# Nanobody substitutions against an Actinomycetes excisionase-family DNA-binding protein

The target was a DNA binding domain-containing protein of the excisionase family from Actinomycetes.

Target sequence: MTNPRHRTDNEQLLTPSEVATLFRVDPKTVTRWAKAGKLTSIRTLGGHRRYRESEVRSLLEGNTNHTLG

Starting nanobody (VHH; numbered sequentially, not by an antibody scheme): QVKLQESGGGLVQPGESLTLSCAVSVRSLSGFQMGWYRQAPGKQREMVASILILGGTKYLDSVKGRFTVSRDNTKNTVKLQMNSLKPEDTAIYYCNAARYLGGGWYDYWGQGTQVTVSS

Folding the sequences together gives this model.
């Protein structure tokens, strides 16, 4: 069994479950966001979705910055 | 408040081009994802093109290679270049600004601009 999180090119990729954990939502919600154009999803050869960690963390940072005013 | 104003819609012939523009009333586009959506009569609104938080672009499959989305952070504007227009592209086009805050997505929409491609 391999760790689904991989380093590719110049960034790490996250699984739907890992993204869901960061946003505190279920993985299907993450998939729904990707289908709605809110996130870039990358498909593996097996058809599984992956997400760029840099993109996910940028969305989370924007949320934090807003609350500080 | 975030206010969006679209312009550039109109009536064109198949194969012609249009450029849609969206002026966004914000201090900075930082933290926003920008996009264009469209809605034809009797159909659901669909994403046409978007610029994600890190600047990557995403396109509806049927417009890839024909449409280009871009943004100018100094002028707080977003543009959609639409080339090789087809009757199937006829719709109201909406500019969208989105940001993730407090556990949810917040979307702001313009009033829409009509694009009609004659048969």
């Amino acid at each position: 069994m391999t760790n689904p999180r991989h380093r590719t090119d110049n960034e790490q990729l996250l699984t739907p479950s890992e993204v869901a954990t960061l946003f505190r939502v279920d993985p299907k919600t993450v998939t729904r966001w990707a289908k709605a154009g809110k996130l870039t999803s990358i498909r593996t050869l097996g058809g599984h979705r992956r997400y760029r960690e840099s993109e996910v963390r940028s969305l989370l940072e924007g949320n934090t910055n807003h609350t500080l005013g | 408040q975030v206010k969006l104003q679209e312009s550039g819609g109109g009536l064109v012939q198949p194969g012609e081009s249009l450029t849609l523009s969206c002026a966004v009333s914000v201090r900075s586009l930082s933290g926003f994802q920008m996009g264009w959506y469209r809605q034809a009569p009797g159909k659901q609104r669909e994403m046409v093109a978007s610029i994600l938080i890190l600047g990557g672009t995403k396109y509806l499959d049927s417009v890839k290679g024909r449409f280009t989305v871009s943004r100018d952070n100094t002028k707080n504007t977003v543009k959609l270049q639409m080339n090789s227009l087809k009757p199937e592209d006829t719709a109201i086009y909406y500019c969208n600004a989105a940001r993730y805050l407090g556990g949810g997505w917040y979307d702001y929409w313009g009033q829409g601009t009509q694009v009609t491609v004659s048969s």

All structures and binding effects were computed rather than measured.

## 1. Ser50→Tyr/Leu52→Asp/Tyr100→Trp

Ser50→Tyr/Leu52→Asp/Tyr100→Trp reduced predicted binding, and the starting design remained the baseline. Binder Ser50 had grazed target Gly37, Leu52 had rested against target Leu39 and Thr40, and Tyr100 against target Phe23, Trp33 and Asn63. The candidate could not be placed reliably. A carboxylate beside the target's nonpolar Leu39 may have been costly, but no substitution was isolated.

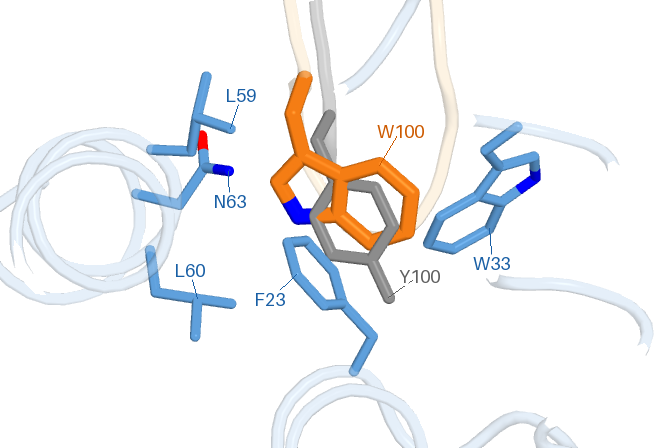
Tyr100→Trp, with the old side chain gray, the new one orange, and target residues including Phe23, Trp33 and Asn63 blue. These views use one predicted model apiece and draw its polar contacts as dashes; only those that persist from model to model count as bonds in the text.

## 2. Ser30→Arg/Gly31→Tyr/Leu54→Met

Ser30→Arg/Gly31→Tyr/Leu54→Met ranked better and became the baseline. In the binder's CDR1, positions 30 and 31 had made no stable contact. Arg30 now formed a salt bridge with target Glu61, while Tyr31 lay against target Glu61, Gly62 and Asn65 and hydrogen-bonded to the first and last. In CDR2, Met54 retained target Glu55 but gave up Ser54 and Ser58. The added CDR1 contacts were the likeliest source of the gain, although the substitutions were not separated.

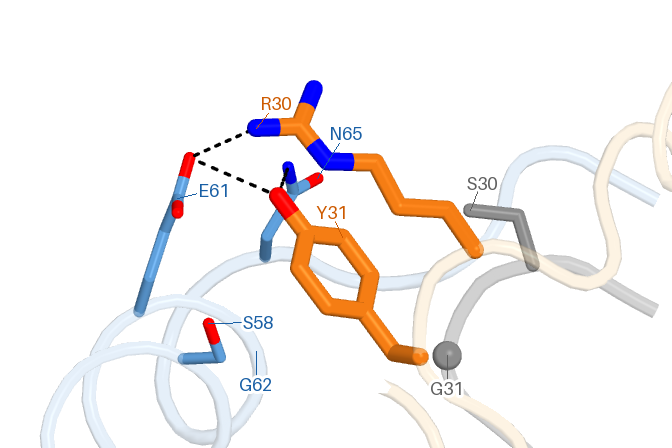
Gly31→Tyr and Ser30→Arg with target Ser58, Glu61, Gly62 and Asn65.

## 3. Gly103→Asn

Gly103→Asn was strongly disfavored by the calculation and was discarded. The backbone of Gly103, in the binder's CDR3, had hydrogen-bonded to target Asn63, whereas asparagine made no lasting contact. Binder Leu101 also left target His66, and binder Tyr31 lost its hydrogen bond to target Glu61. In this background, replacing the flexible glycine may have displaced the loop.

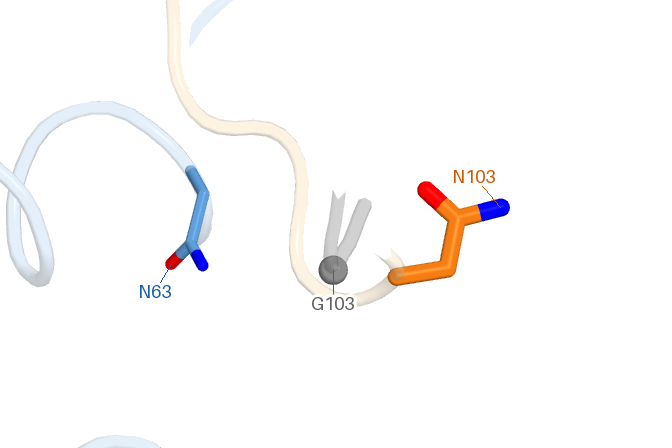
Gly103→Asn with target Asn63.

## 4. Met54→Leu/Tyr100→Trp/Leu101→Arg

Met54→Leu/Tyr100→Trp/Leu101→Arg came out far behind the baseline in the prediction. Binder Leu54 regained target Ser54, and Trp100 kept the tyrosine's partners. Arg101, however, gave up the leucine's contact with target His66 and only brushed Asn63. Binder Arg27 also left target Leu68, and the bond from Tyr31 to target Glu61 disappeared, suggesting a disturbance that reached CDR1.

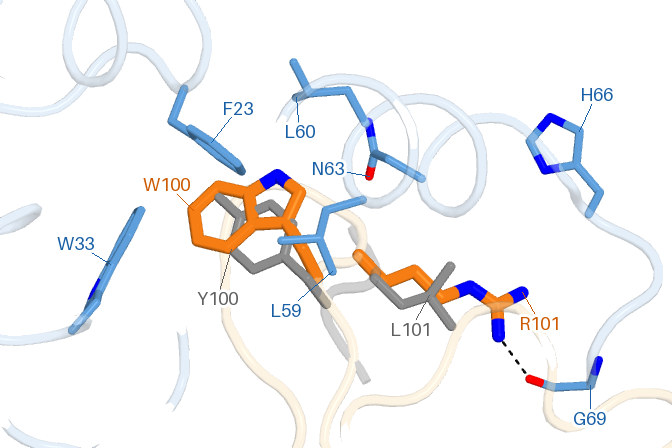
Tyr100→Trp and Leu101→Arg with target Phe23, Trp33, Asn63 and His66.

## 5. Arg27→Thr

Arg27→Thr left predicted binding essentially unchanged and was not retained. In CDR1, Arg27 had contacted target Leu68 and Gly69 and shared a backbone hydrogen bond with Leu68. Threonine kept only the packing against Leu68, so the other interactions with the target's C-terminal tail appeared dispensable.

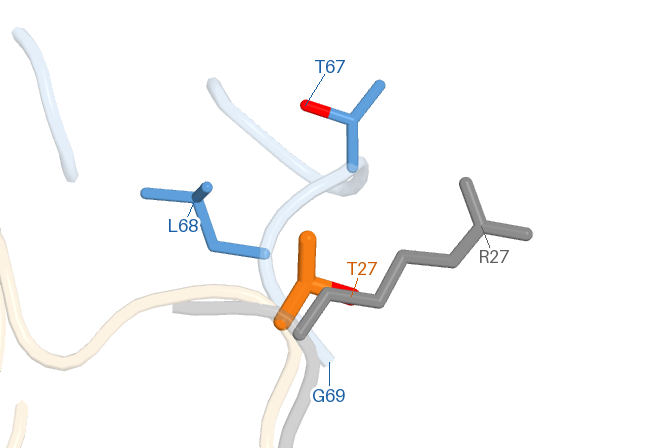
Arg27→Thr with target Thr67, Leu68 and Gly69.

## 6. Arg27→Lys/Tyr31→Arg/Tyr100→Phe

Arg27→Lys/Tyr31→Arg/Tyr100→Phe ranked far worse than the baseline. Besides shortening the basic side chain near the target's tail, it removed the binder's ring from target Glu61, Gly62 and Asn65 and deleted the hydroxyl of Tyr100. No dependable complex was obtained, so the cause could not be traced.

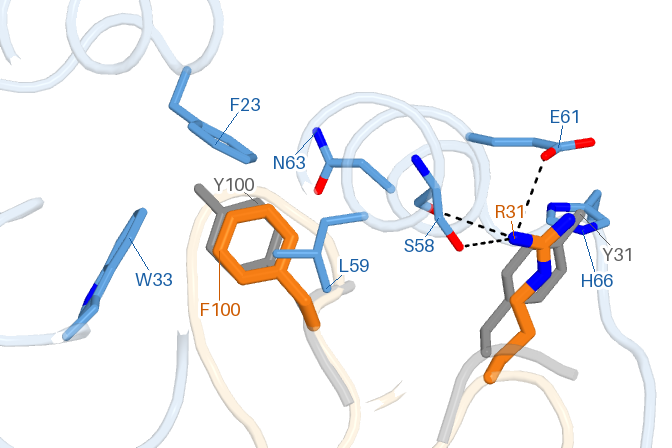
Tyr100→Phe and Tyr31→Arg with target Phe23, Trp33, Glu61 and Asn63.

## 7. Gln33→Asn/Leu101→Phe/Gly103→Asn

Gln33→Asn/Leu101→Phe/Gly103→Asn improved predicted binding, and all three substitutions were carried forward. Binder Asn33 preserved the hydrogen bond to the backbone of target Lys38, and Phe101 reached target Asn63 as well as His66. Asn103 again lacked a stable contact. Because Gly103→Asn alone had been strongly disfavored, one or both companions evidently offset or removed its cost, perhaps through the broader surface of the phenyl ring.

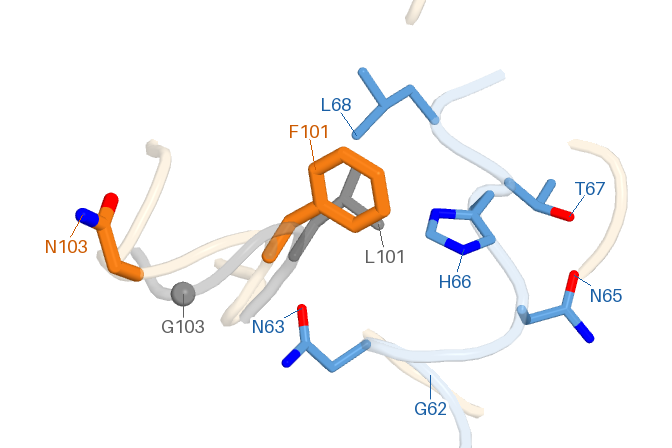
Leu101→Phe and Gly103→Asn with target residues including Asn63 and His66.

## 8. Leu52→Ala

Predicted binding was greatly reduced by Leu52→Ala, which was dropped. The CDR2 leucine had packed against target Leu39, whereas alanine only skimmed target Thr40 and Glu55. With no other contact change noted, the result suggested that this position needed enough hydrophobic bulk to reach Leu39 and shield it from water.

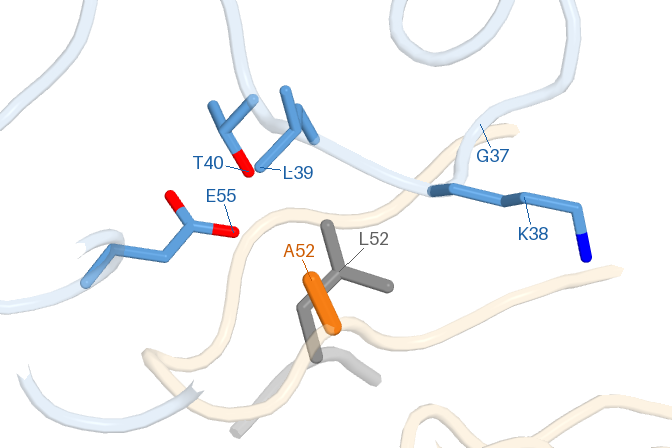
Leu52→Ala with target Leu39, Thr40 and Glu55.

## 9. Arg27→Gln

Arg27→Gln ranked about level with the baseline, which was kept. Binder Arg27 had lain against target Thr67, and glutamine found no persistent partner. Like the threonine variant, it implied that neither the positive charge nor the arginine's hold on the tail mattered much.

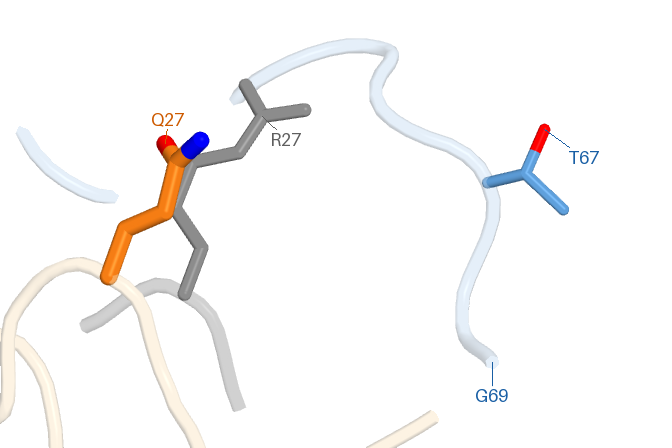
Arg27→Gln with target Thr67 and Gly69.

## 10. Ile53→Pro/Tyr100→Arg/Phe101→Leu

The calculation strongly disfavored Ile53→Pro/Tyr100→Arg/Phe101→Leu, and the baseline stood. Proline lost the packing of binder Ile53 along the target helix at Glu55, Ser58 and Leu59. Arg100 still lay against target Phe23 and Trp33 and hydrogen-bonded to Asn63, while Leu101 kept only target His66. The salt bridge from binder Asp107 to target Lys38 also vanished. Any of these changes could have contributed.

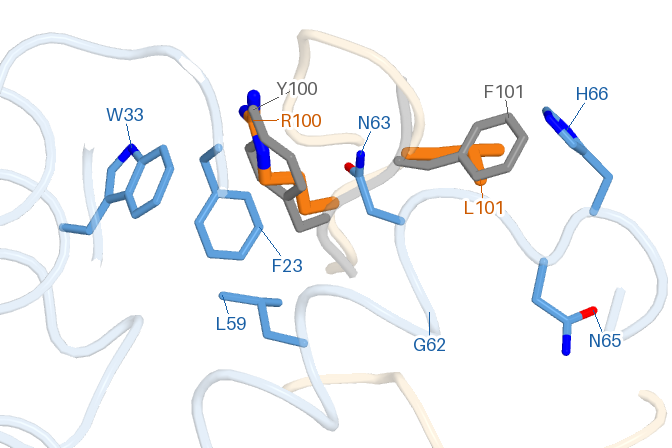
Tyr100→Arg and Phe101→Leu with target Phe23, Trp33, Asn63 and His66.

## 11. Val26→His/Tyr100→Met/Trp105→Met

Val26→His/Tyr100→Met/Trp105→Met fell far behind in the prediction and was discarded. Binder Val26 had been peripheral, but Tyr100 and Trp105 had both contacted target Trp33, with Trp105 also covering target Lys38 and Leu59. No reliable binding mode emerged. Flexible methionines may have been poor replacements for two flat rings on this largely hydrophobic surface.

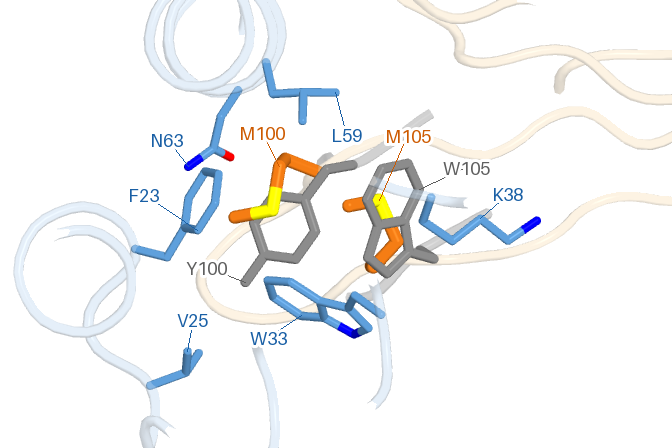
Tyr100→Met and Trp105→Met with target Phe23, Trp33, Lys38 and Leu59.

## 12. Arg30→Ser/Tyr31→Gly/Phe101→Arg

Arg30→Ser/Tyr31→Gly/Phe101→Arg ranked worse than the baseline. Restoring the two original CDR1 residues removed the salt bridge to target Glu61 and the tyrosine's packing and hydrogen bonds around Glu61 and Asn65. Binder Arg101 scarcely reached target Asn63 and lost His66. The result was consistent with a role for both sites but did not distinguish between them.

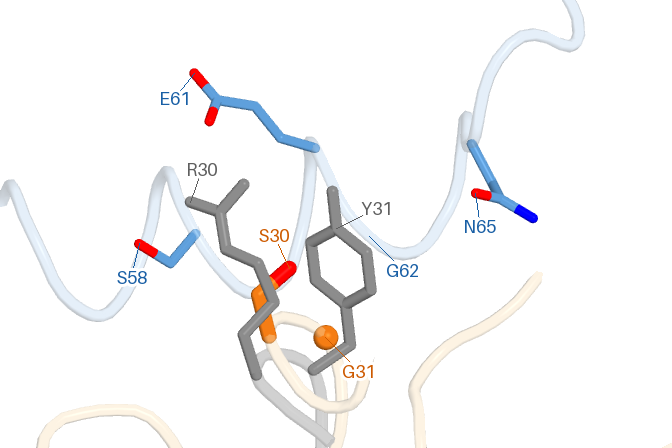
Tyr31→Gly and Arg30→Ser with target Ser58, Glu61, Gly62 and Asn65.

## 13. Val26→Asn

With Val26→Asn, predicted binding was about the same, and valine was retained. A marginal contact with target Leu68 disappeared. Elsewhere the binder gained packing against target Thr67 and Gly69 but lost some against Asn63 and Asn65, along with its salt bridge to target Lys38. These shifts were presumably minor or offsetting.

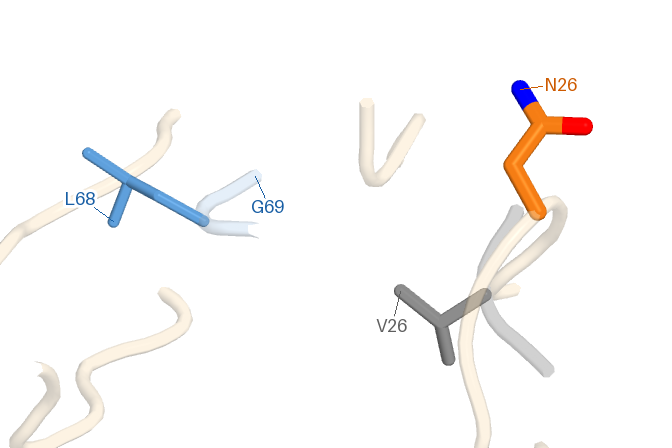
Val26→Asn with target Leu68 and Gly69.

## 14. Ile53→Leu

Ile53→Leu was neither favored nor disfavored, and the baseline was kept. Leucine met the same target helix residues as isoleucine: Glu55, Ser58 and Leu59. The site appeared to accept an aliphatic side chain of this size with either branching pattern.

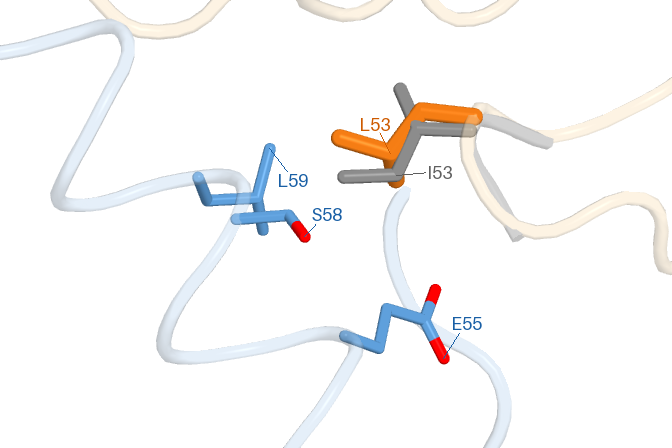
Ile53→Leu with target Glu55, Ser58 and Leu59.

## 15. Ile53→Lys

Ile53→Lys sharply reduced predicted binding and was dropped. Lysine hydrogen-bonded to target Ser58 but no longer packed against Glu55 or Leu59, and binder Arg30 lost its salt bridge to target Glu61. The new polar contacts apparently could not compensate for placing a charge where a hydrophobic group had covered the helix.

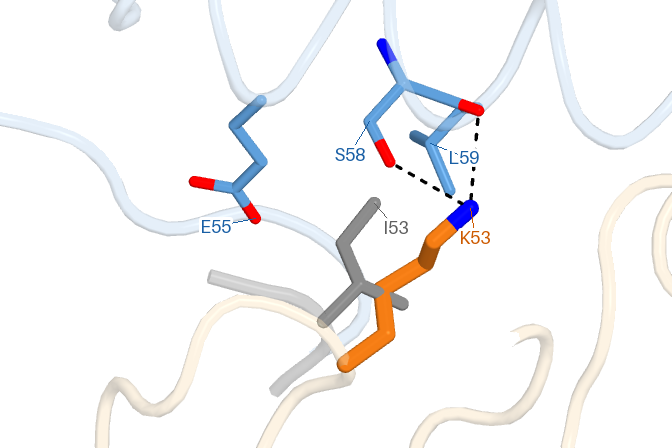
Ile53→Lys with target Glu55, Ser58 and Leu59.

## 16. Gly104→Glu

Gly104→Glu came out ahead in the prediction and became the baseline. Neither residue made a stable target contact, so direct interactions did not explain the gain. Nearby in CDR3, Arg99 gained a hydrogen bond to the backbone of target Leu68, Phe101 reached target Thr67, and Gly102 recovered a backbone hydrogen bond with target Asn63. Replacing glycine may have steadied a suitable loop conformation.

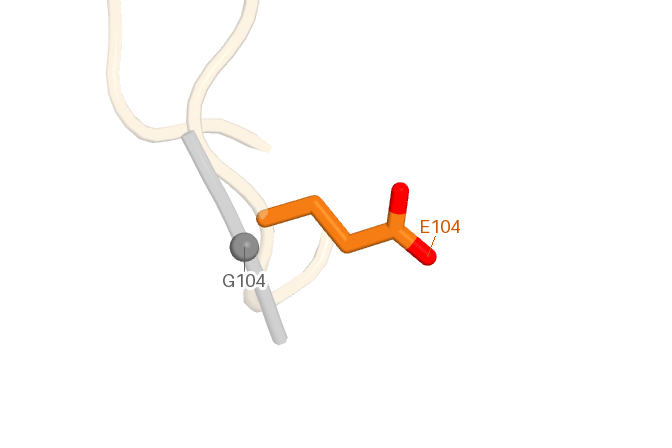
Gly104→Glu, with no target residue close enough to be drawn.

## 17. Phe32→Leu/Ile53→Val/Asp107→Glu

Phe32→Leu/Ile53→Val/Asp107→Glu left predicted binding roughly unchanged and was not carried forward. Binder Leu32 packed more closely against target Leu68, the smaller Val53 kept target Leu59 but lost Ser58, and Glu107 maintained the salt bridge to target Lys38. Contacts with the target's tail were rearranged, but the preserved hydrophobic and charge pairings probably explained the tolerance.

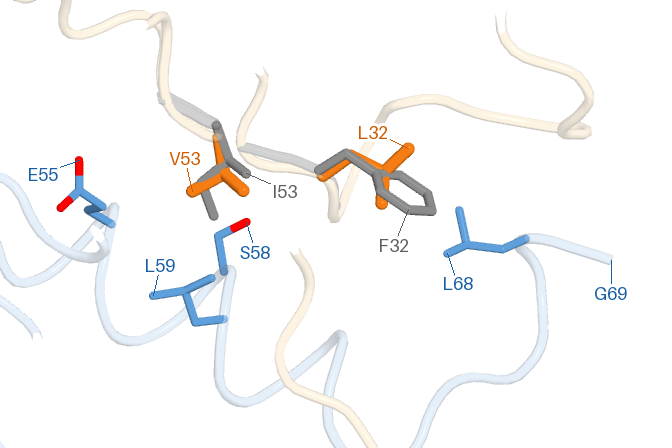
Ile53→Val and Phe32→Leu with target Ser58, Leu59 and Leu68.

## 18. Leu52→Ile/Tyr100→Met/Asp107→Leu

Leu52→Ile/Tyr100→Met/Asp107→Leu ranked far worse, leaving the baseline in place. It reshaped the side chain facing target Leu39, removed the ring from target Phe23 and Trp33, and eliminated the charge paired with target Lys38. The candidate's placement was uncertain, and the loss could not be assigned to any one change.

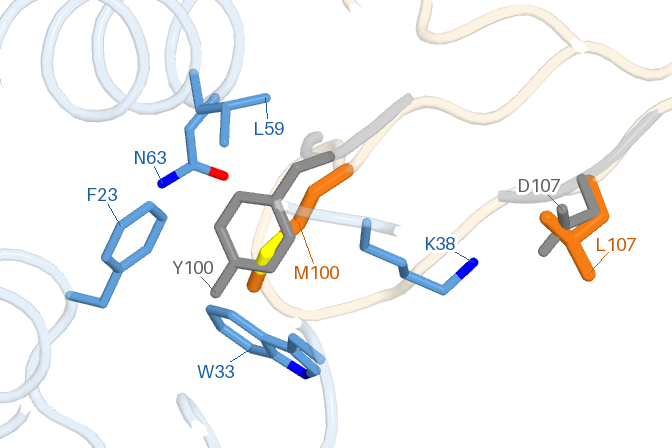
Tyr100→Met and Asp107→Leu, laid onto the earlier design's pose, with target Phe23, Trp33 and Lys38.

## 19. Tyr31→Phe/Tyr100→Arg/Asn103→Tyr

Tyr31→Phe/Tyr100→Arg/Asn103→Tyr was strongly disfavored relative to the baseline. Lacking a hydroxyl, binder Phe31 lost the hydrogen bond to target Glu61. Arg100 stayed against target Phe23 and Trp33 but left Asn63. Binder Asn103, which in this baseline hydrogen-bonded to target Asn63, gave way to a tyrosine that contacted target Val25, Thr29 and Trp33. These new contacts apparently did not make up for those lost.

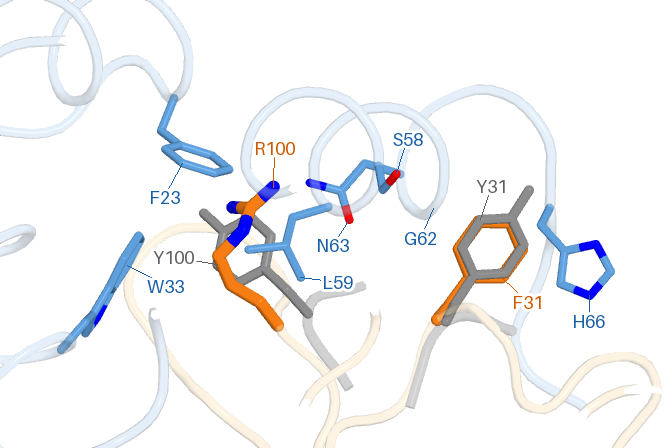
Tyr31→Phe and Tyr100→Arg with target Phe23, Trp33, Gly62 and Asn63.

## Final design and predicted preferences

Candidate 16 was the best design and ranked far better than the start, with a confidently predicted interface. It carried Ser30→Arg/Gly31→Tyr/Gln33→Asn/Leu54→Met/Leu101→Phe/Gly103→Asn/Gly104→Glu.

Final sequence: QVKLQESGGGLVQPGESLTLSCAVSVRSLRYFNMGWYRQAPGKQREMVASILIMGGTKYLDSVKGRFTVSRDNTKNTVKLQMNSLKPEDTAIYYCNAARYFGNEWYDYWGQGTQVTVSS

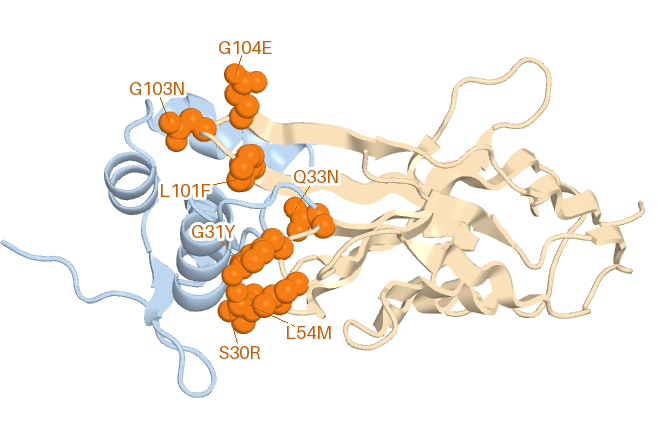
The final complex, with the target pale blue, the binder pale orange and side chains differing from the start as orange spheres.

The predictions favored a hydrophobic center, with binder Leu52 against target Leu39 and an aliphatic residue at 53 against target Leu59, both supported by single substitutions. Binder Tyr100 and Trp105 covered the patch around target Trp33. Every candidate that replaced Tyr100 ranked worse, even with another aromatic residue, although each carried other substitutions.

Around this center, the favored designs placed Arg30 and Tyr31 at target Glu61, an amide at 33 and an acid at 107 by target Lys38, and Phe101 along the target's tail. They also had CDR3 hydrogen bonds to target Asn63, and glutamate was preferred to glycine at binder position 104, probably through an indirect effect. Binder positions 26 and 27 tolerated the single changes tried.

The calculations argued against truncating Leu52, putting lysine at 53 or introducing Asn103 alone. With less certainty, because other substitutions were present, they also disfavored proline at 53, arginine at 101 and replacing the binder's Tyr31, Tyr100 or Trp105.